# Fitting a minibinder to a flavin reductase-like protein

A loop phenylalanine, flanked by an aspartate and a proline, marked the binding site on the target, a flavin reductase like domain-containing protein from Pseudomonadota. All structures and outcomes described here were computed, not measured.

Target sequence: MTHIAMADLSTMQKYWLTTGSVGPRPIALVTSLNGDGVCNAAPYSAFNYMGENPPLFAIAVDHYGPESHRPGEMKDTLKNIVARGEFVVNMVDGPIVERAVLCGSDFPADISEPEAVGFAVTPSTSVSVPRIAEAPIAWECKLFKVLEFSEQRSIVFGEIVAMYIREDLLDGERLRVHVDRFEPYGRLGGPNYCRTTDRVRIAVPTYMPTVGAARE

Starting 70-residue minibinder: HRLTVEEAEEIIREAEEAYREDPTPTLRTILGILQYLLRHHRRKGSGRPFSKEVSRLIRHFQELIRELRQ

Here is the predicted structure of the unmutated complex.
Amino acid sequence: MTHIAMADLSTMQKYWLTTGSVGPRPIALVTSLNGDGVCNAAPYSAFNYMGENPPLFAIAVDHYGPESHRPGEMKDTLKNIVARGEFVVNMVDGPIVERAVLCGSDFPADISEPEAVGFAVTPSTSVSVPRIAEAPIAWECKLFKVLEFSEQRSIVFGEIVAMYIREDLLDGERLRVHVDRFEPYGRLGGPNYCRTTDRVRIAVPTYMPTVGAARE
Amino acid sequence: HRLTVEEAEEIIREAEEAYREDPTPTLRTILGILQYLLRHHRRKGSGRPFSKEVSRLIRHFQELIRELRQ
């Protein structure tokens, strides 16, 4: 069979086929603060950069499912973002990927996932939410919009208002990330991940974007 | 159903043994999480059993350790 109609699939079949056919997916390790000031963290792979004017991205965030211990509730990350309007996206490379993934474990709300998995947190410059000290790059974000499209999912749009970049990753003269030094992990289907260390350079055609003409 | 402190300590010893046999970053992190959960529990006042929620989480990590040892 070479064609599959989505209407013929169960929700789980849709999940496996969509997540397995989109790869590599970028990983956002999102830190947020709850009402008691506890720093929560969770990884998201329904995540991508969306635009630069404003500097915008999107993350799909699950609600608790019907079989969870908190059915229908927003997960802690979404609750925290909606309440505070601020959060941090921490990029995930090899040194932190295992701990980042384990932050997705079903921790109680009063436990700080960064603390439990052994991350250090450090203050941000432009938002009240801390970043993961070990992360290579972190976006300091303000809530831009939430789009609730089902009882199971919302899309969080965030605006990047400041950025931490580890010094060795930044070409300070060109204000570019060193492609050969920044080695984020990507997510594949299920528990499979990839490194970004096997890179190829492909010449791209010149084009006339509203912003990017100067970014060669 | 609710784990006692002694049962959690046995699970931590199981994790220590697994890490000694195969010192991977994942097993180191799981061991650290279990140790953190025990310390967090003790700071709240003692030798009572863990809540059902935390007991389920500790057993989840125990099962991950066992899967990784296979």
């Amino acid at each position: 069979m070479t064609h599959i109609a989505m209407a013929d699939l169960s929700t789980m079949q849709k999940y496996w086929l969509t997540t397995g056919s989109v790869g590599p997916r970028p990983i956002a390790l999102v830190t947020s603060l709850n009402g008691d000031g506890v720093c929560n963290a969770a990884p998201y792979s329904a995540f991508n950069y969306m635009g630069e004017n404003p500097p915008l991205f999107a993350i799909a965030v699950d609600h608790y499912g019907p079989e969870s211990h908190r059915p229908g509730e927003m997960k802690d990350t979404l609750k925290n973002i909606v309440a505070r309007g601020e959060f941090v996206v921490n990029m995930v490379d090899g040194p932190i990927v295992e701990r980042a993934v384990l932050c997705g474990s079903d921790f109680p709300a009063d436990i700080s996932e960064p603390e439990a998995v052994g991350f250090a947190v450090t203050p941000s410059t432009s938002v009240s939410v801390p970043r993961i000290a070990e992360a290579p790059i972190a976006w300091e974000c303000k809530l831009f919009k939430v789009l609730e499209f089902s009882e199971q999912r919302s899309i969080v749009f965030g605006e990047i208002v400041a950025m931490y970049i580890r010094e060795d990753l930044l070409d300070g003269e060109r204000l570019r990330v060193h492609v050969d030094r920044f080695e984020p992990y990507g997510r594949l289907g299920g528990p499979n991940y990839c490194r970004t260390t096997d890179r190829v350079r492909i010449a791209v055609p010149t084009y006339m974007p509203t912003v990017g003409a100067a970014r060669e | 159903h609710r784990l006692t402190v002694e049962e959690a300590e046995e699970i931590i010893r199981e994790a220590e043994e697994a890490y000694r046999e195969d010192p991977t970053p994942t097993l180191r992190t799981i061991l650290g999480i279990l140790q953190y959960l025990l310390r967090h529990h003790r700071r709240k006042g003692s030798g009572r059993p863990f809540s059902k929620e935390v007991s389920r989480l500790i057993r989840h990590f125990q099962e991950l350790i066992r899967e990784l040892r296979q």

That phenylalanine, Phe107, shared a nonpolar surface with the target's Leu102, Pro108, Ile111 and Val117, among the acidic Glu98, Asp106, Asp110 and Glu115. The binder met the site with Thr29, Ile33, Tyr36, His40 and Lys44 from helix 2, and Glu53 and Leu57 from helix 3. Each candidate carried mutations in the binder and was compared with its parent, the best design up to that point.

## The contact face of helices 2 and 3

The first candidate combined T29I, Y36L and K44R on helix 2 and was predicted to destabilize the complex. Ile29 kept threonine's contacts with the target's Arg99, Leu102 and Val117, and Arg44 kept the salt bridge to Asp110. Leu36 still lay against the target's Ile111, Glu115 and Ala116, but lacked tyrosine's ring and its hydrogen bond to Glu115. That loss may have mattered, although no mutation was isolated. The starting design remained the parent.

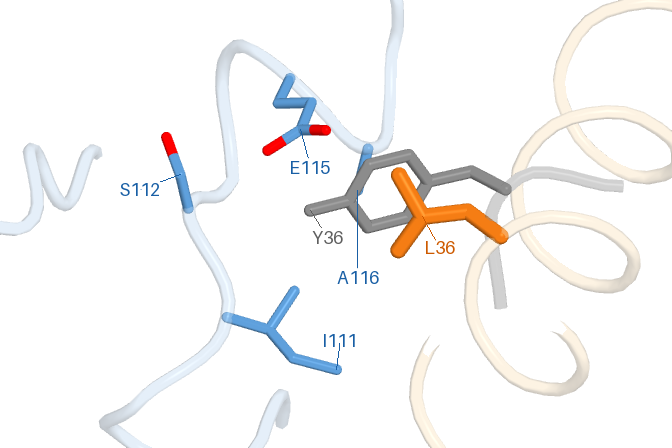
Y36L beside target Ile111, Ser112, Glu115 and Ala116, with the old side chain gray, the new one orange and target residues blue. Here and below, any dashes link polar atoms that lie close in one sampled model; the text goes by what most predictions agree on, which may be fewer bonds.

V5E, T29I and I58L together gave a predicted gain and became the parent. Position 5 in helix 1 and position 58 in helix 3 had no consistent target contact before or after. Ile29 stayed on the target's Arg99 and Leu102 and met Glu98 in place of Val117. Isoleucine plausibly suited the leucine and the carbon stems of the charged residues better than threonine, but the other mutations could have contributed through the binder's fold.

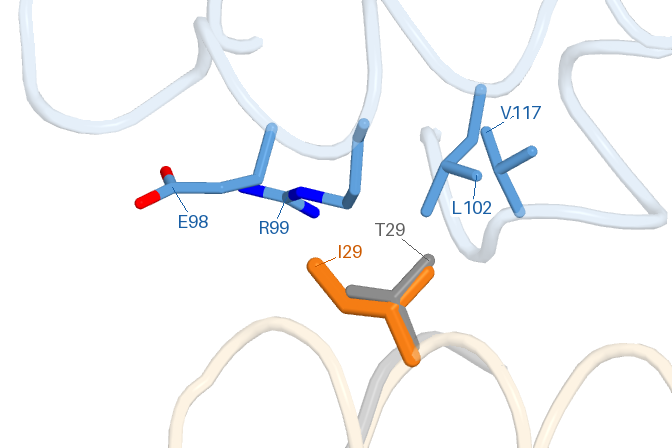
T29I among target Glu98, Arg99, Leu102 and Val117.

With F61N in helix 3, the modelled interaction got much weaker. Phe61 had only grazed the target's Leu102, Ser105 and Phe107. Asn61 made no lasting contact, while binder Thr26 gained a hydrogen bond to target Glu98. Such light contacts hardly explained so large a loss, so the ring may also have supported the binder's own helix packing.

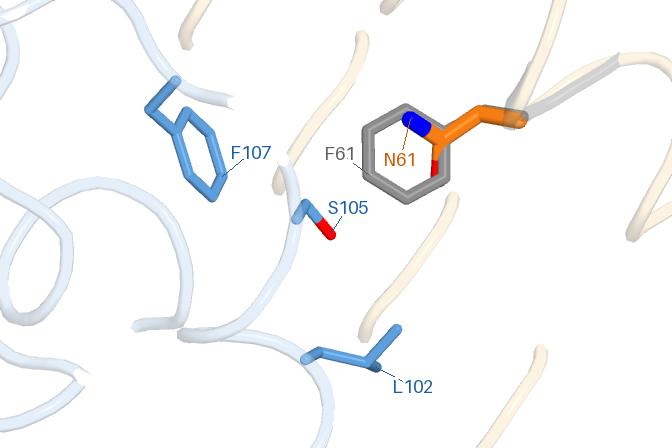
F61N near target Leu102, Ser105 and Phe107.

R56K, also in helix 3, was predicted to be harmless but brought no advantage and was not kept. Arg56 had brushed the target's His69 and Asp106, whereas lysine retained the charge without a regular partner. Those marginal contacts apparently counted for little.

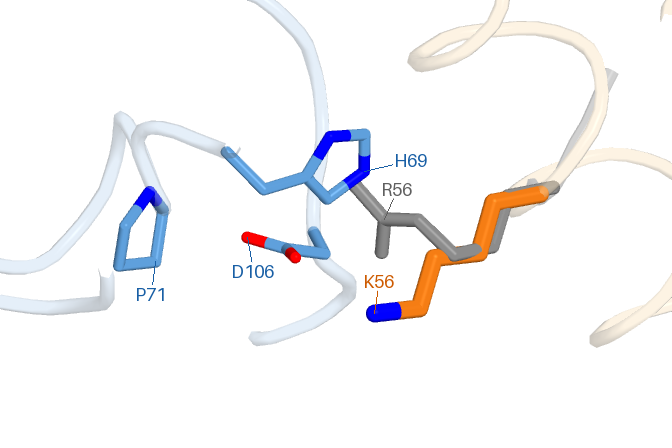
R56K with target His69, Pro71 and Asp106.

The combination of L37R, K44Y and E53R produced a large predicted loss. In the parent, Leu37 rested on target Phe107, Lys44 paired with Asp110, and Glu53 lay against Pro108. The candidate could not be placed reliably on the target, so its contacts were unknown. Putting a charge where leucine had covered an aromatic ring was one plausible cause.

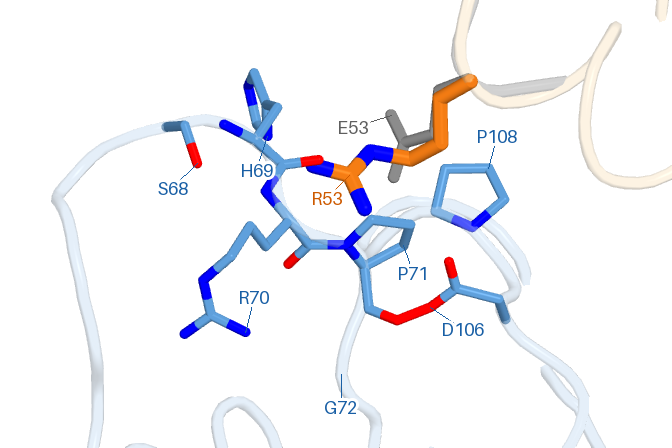
E53R, with the candidate laid onto the parent's pose, near target His69, Arg70, Asp106 and Pro108.

Y36F left the modelled interaction about as strong as before and was not adopted. Removing the hydroxyl ended the hydrogen bond to target Glu115, but the ring stayed against Glu115 and Ala116 and also reached Ile111. The hydrogen bond thus seemed dispensable when an aromatic ring remained, and its loss alone was unlikely to explain the first candidate.

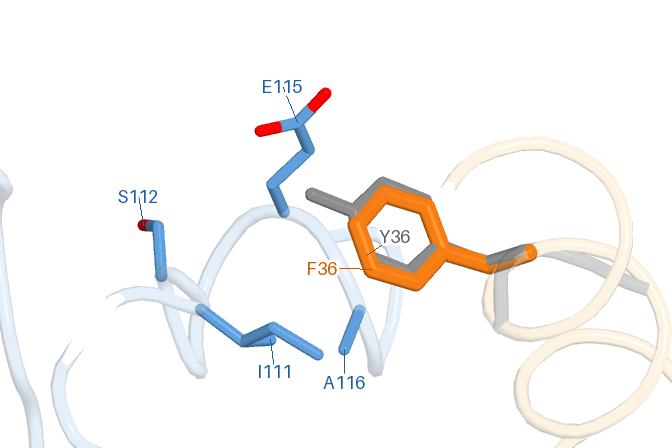
Y36F beside target Ile111, Ser112, Glu115 and Ala116.

A candidate carrying I33L, Y36F and H40R was inferior by the score. Ile33 had spanned the target's Leu102, Phe107 and Val117, while Leu33 met Phe107 and Ala116. Phe36 again traded its hydrogen bond for contact with Ile111. Arg40 kept histidine's contact with target Ile111 and added a salt bridge and a backbone hydrogen bond to Asp110, and binder Ile29 reached Val117. Since Y36F alone had been neutral, suspicion fell mainly on the altered fit at position 33.

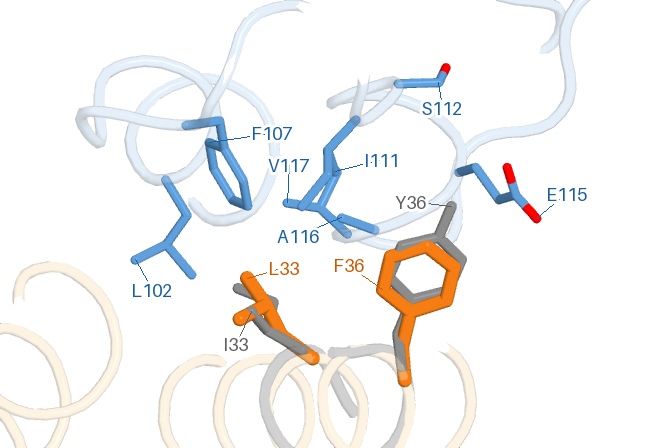
Y36F and I33L among target Leu102, Phe107, Ile111, Glu115, Ala116 and Val117.

## Along the target's Phe107 loop

V54E in helix 3 came out level with the parent by the score and was set aside. Valine had sat against target Pro108, which glutamate only skimmed, and binder His40 gained a hydrogen bond to target Asp110. Either the lost packing was minor or the new bond offset it.

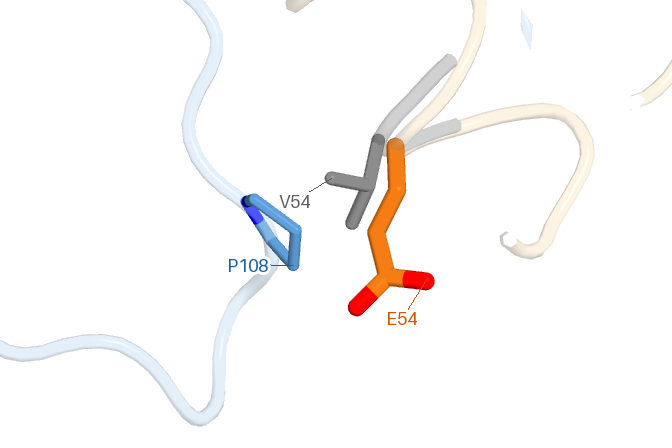
V54E next to target Pro108.

The charge reversal K44E was predicted to be harmless, and the parent stood. Lysine's salt bridge to target Asp110 disappeared, and glutamate found no replacement. The pair probably contributed little, as is common where water competes for exposed charges.

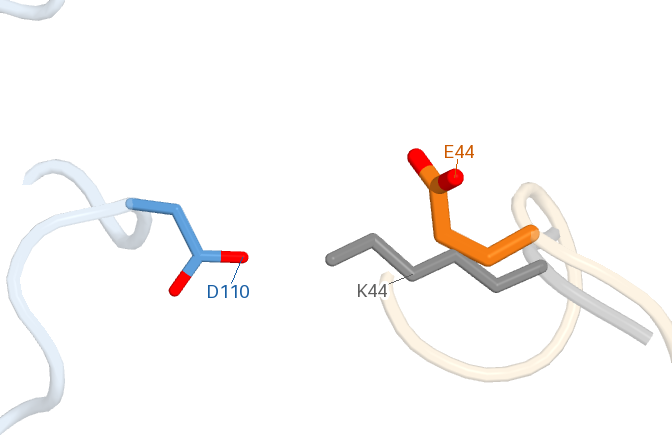
K44E near target Asp110.

Together, I33K, E53Q and L57K were predicted to destabilize the complex severely. Ile33 had covered the target's Leu102, Phe107 and Val117, Glu53 had met Pro108, and Leu57 had rested on Asp106 and Phe107. No trustworthy binding arrangement emerged for the candidate. Both lysines replaced nonpolar partners of Phe107, making the cost of burying charge a likely explanation, though neither was tested alone.

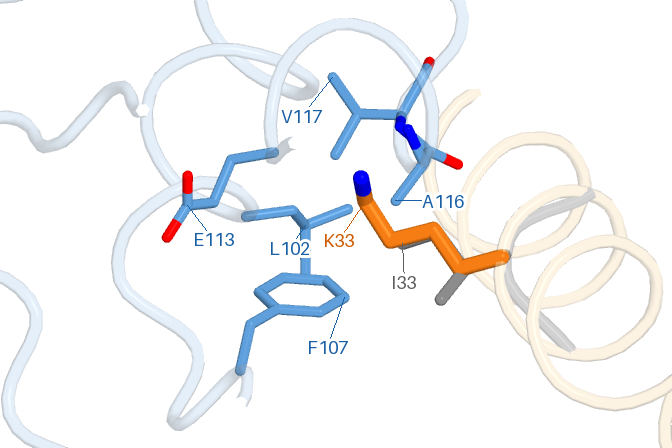
I33K, with the candidate laid onto the parent's pose, among target Leu102, Phe107, Glu113, Ala116 and Val117.

I33L by itself was predicted to be very harmful. Leu33 held on to target Phe107 but lost Leu102 and Val117, and binder Ile29 came away from Glu98. Leucine matches isoleucine in size but branches one carbon farther from the backbone, so this patch appeared to select for shape as well as hydrophobicity. The milder loss in the earlier I33L combination suggested partial compensation by its other mutations.

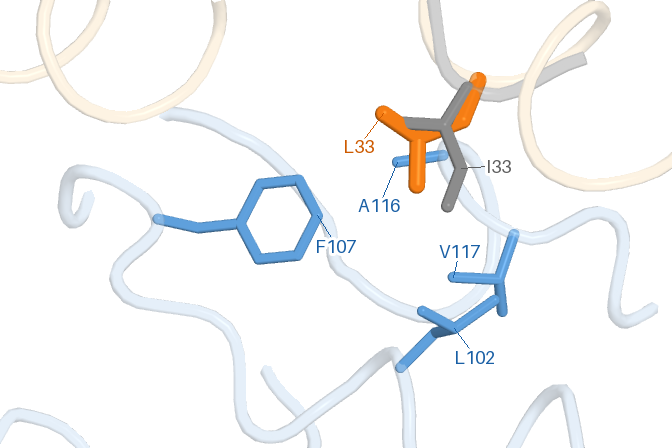
I33L with target Leu102, Phe107, Ala116 and Val117.

E53Y, R56W and L57F placed aromatic rings along helix 3, and the candidate was far inferior by the score. Tyr53 kept target Pro108, reached His69 and hydrogen-bonded to the Asp106 backbone. Phe57 added Ser105 and Pro108 to leucine's contacts, while Trp56 had no steady partner. On helix 2, Ile29 gained target Val117, and Tyr36 and Leu37 gained Ile111. The broader contacts did not explain the loss, though crowding or an exposed tryptophan might have contributed.

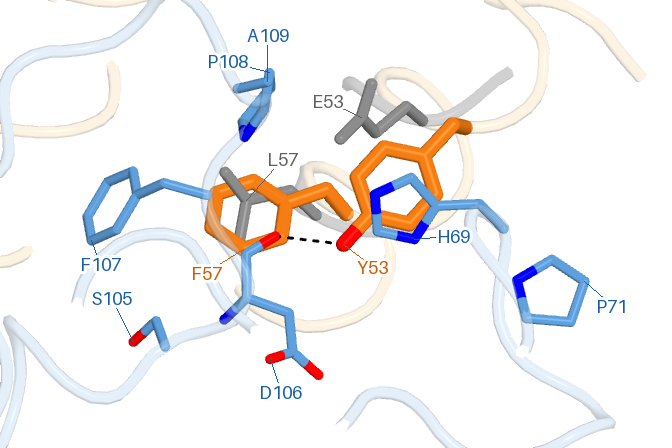
L57F and E53Y beside target His69, Ser105, Asp106, Phe107 and Pro108.

The modelled interaction also got weaker with K44L, V54F and L57F. Leu44 gave up the salt bridge and scarcely reached target Asp110. Phe54 extended from Pro108 to Ile111, and Phe57 again covered Ser105 through Pro108. Binder Tyr36 and Leu37 picked up target Ile111, and His40 hydrogen-bonded to Asp110. Added contacts again accompanied a loss, hinting that the shared L57F fitted the loop poorly, but that mutation was never isolated.

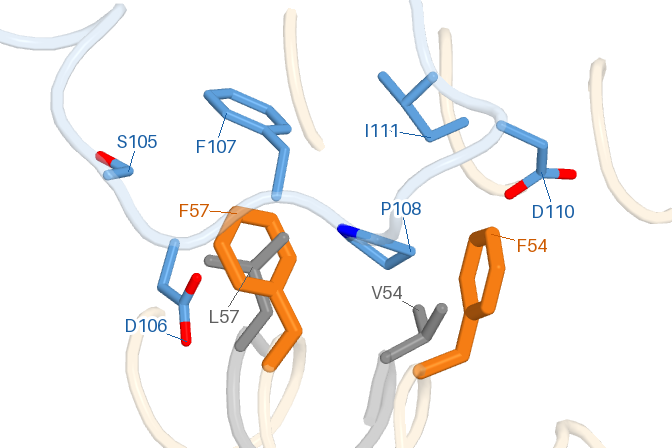
L57F and V54F along target Ser105, Asp106, Phe107, Pro108, Asp110 and Ile111.

I33V, K44D and E53Q yielded neither a predicted gain nor a loss and were not carried forward. Val33 kept the target's Phe107 and Val117 but not Leu102, and Asp44 lost the link to Asp110. Gln53 stayed on Pro108, lay against Asp106, and hydrogen-bonded to that side chain and to the backbone of Asp106 and Phe107. Binder Thr26 bonded to target Glu98 as Ile29 left it, and Tyr36 gained Ile111. Valine branches like isoleucine, which may have preserved the fit, although glutamine's bonds could have masked a cost.

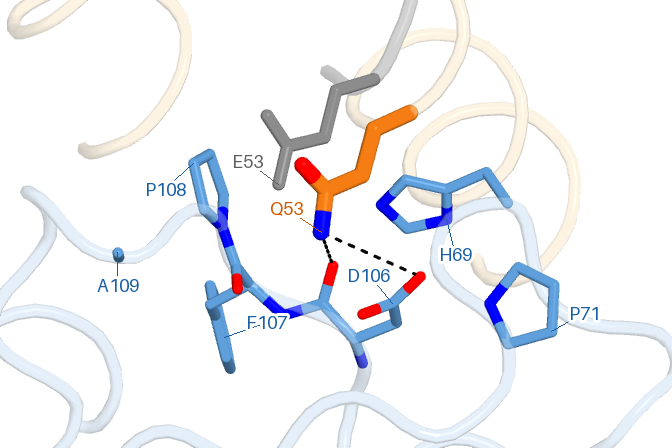
E53Q near target His69, Asp106, Phe107 and Pro108.

## The rim and outer surface

T26R, early in helix 2, made no appreciable difference by the score, so threonine stayed. It had only just reached target Glu98, whereas arginine lay along that residue and formed a salt bridge. Binder His40 also gained a hydrogen bond to target Asp110. The attraction may have been cancelled by the cost of ordering and desolvating a long, charged side chain.

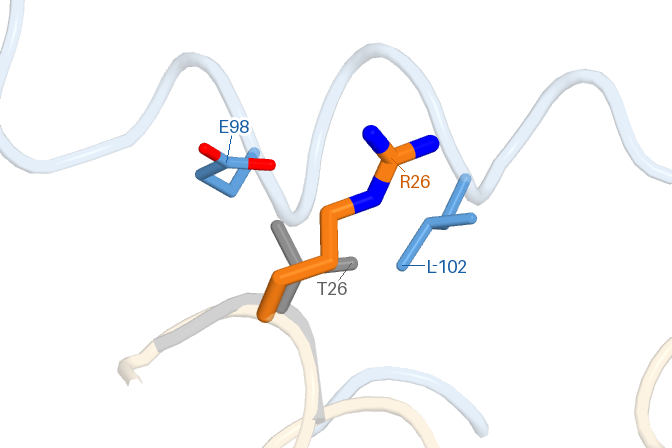
T26R beside target Glu98 and Leu102.

P25R, one position earlier, was predicted to stabilize the complex and became the new parent. Proline had made glancing contact with target Glu98. Arg25 formed a salt bridge to it and a hydrogen bond to the backbone of Gly94. Because Arg26 had paired with Glu98 without benefit, the added backbone anchor was a plausible source of the gain, although removing proline could also have altered the start of the helix.

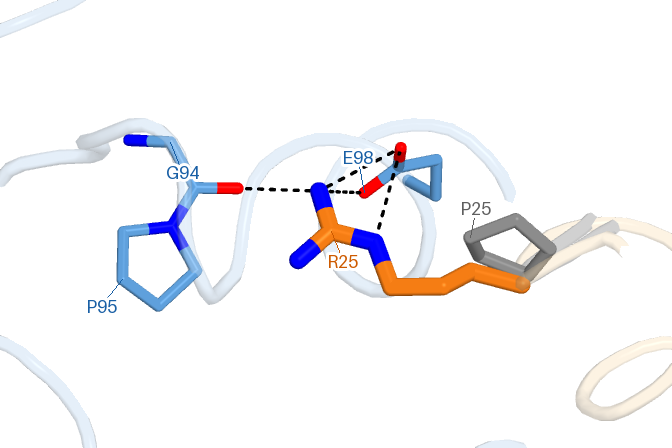
P25R with target Gly94, Pro95 and Glu98.

E67R, late in helix 3, was predicted to be neutral and was not retained. Neither side chain consistently touched the target, which probably explained the tolerance of a reversed charge. Binder Ile29 gained contact with target Val117 to no evident effect.

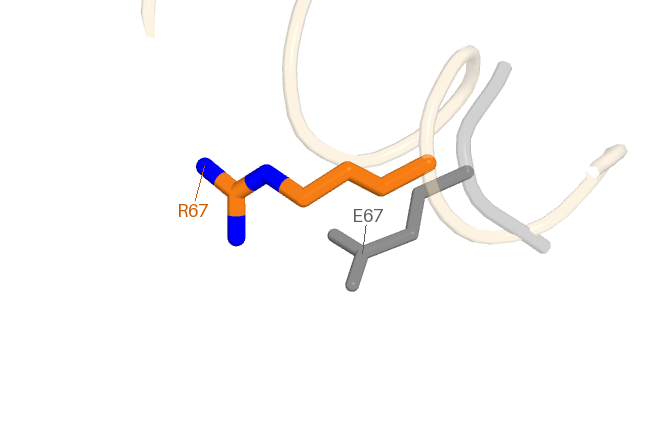
E67R, with no target residue close enough to be drawn.

With H40R alone, the modelled interaction was essentially unchanged, and the parent stood. Arg40 kept the contact with target Ile111 and again engaged Asp110 through a salt bridge and a backbone hydrogen bond, while binder Leu57 lost contact with Asp106. The kinds of bond that accompanied a gain at position 25 brought none here, suggesting that their value depended on location.

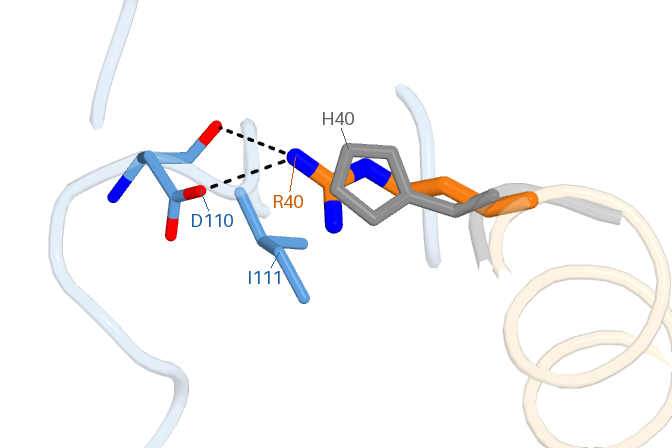
H40R beside target Asp110 and Ile111.

## The whole interface

The best design carried V5E, P25R, T29I and I58L. It was superior to the start by the score, and its interface was predicted with confidence.

Final sequence: HRLTEEEAEEIIREAEEAYREDPTRTLRIILGILQYLLRHHRRKGSGRPFSKEVSRLLRHFQELIRELRQ

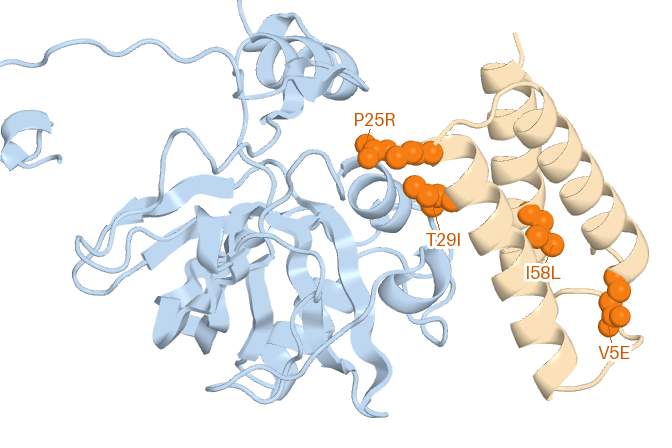
The whole final complex, with the target pale blue, the binder pale orange and side chains that differ from the start as orange spheres.

The predictions favored a closely fitted nonpolar center around target Phe107. Binder position 33 suited a beta-branched side chain reaching both Phe107 and Val117: isoleucine, or possibly valine. Around it, the best design placed Ile29 against the target's Glu98, Arg99 and Leu102, Leu57 against Asp106 and Phe107, and Phe61 against Ser105, and it retained Leu37. Position 36 accepted either tyrosine or phenylalanine over target Glu115 and Ala116.

At the rim, the predictions favored an arginine at binder position 25 linking target Glu98 and the Gly94 backbone, the only single mutation to give a gain. Positions 26, 40, 44, 54, 56 and 67 each tolerated a charged replacement without benefit. The predictions argued against leucine at 33 and asparagine at 61 and, on the weaker evidence of combined mutations, against positive charges at 33, 37 or 57 and extra aromatic bulk along the Phe107 loop.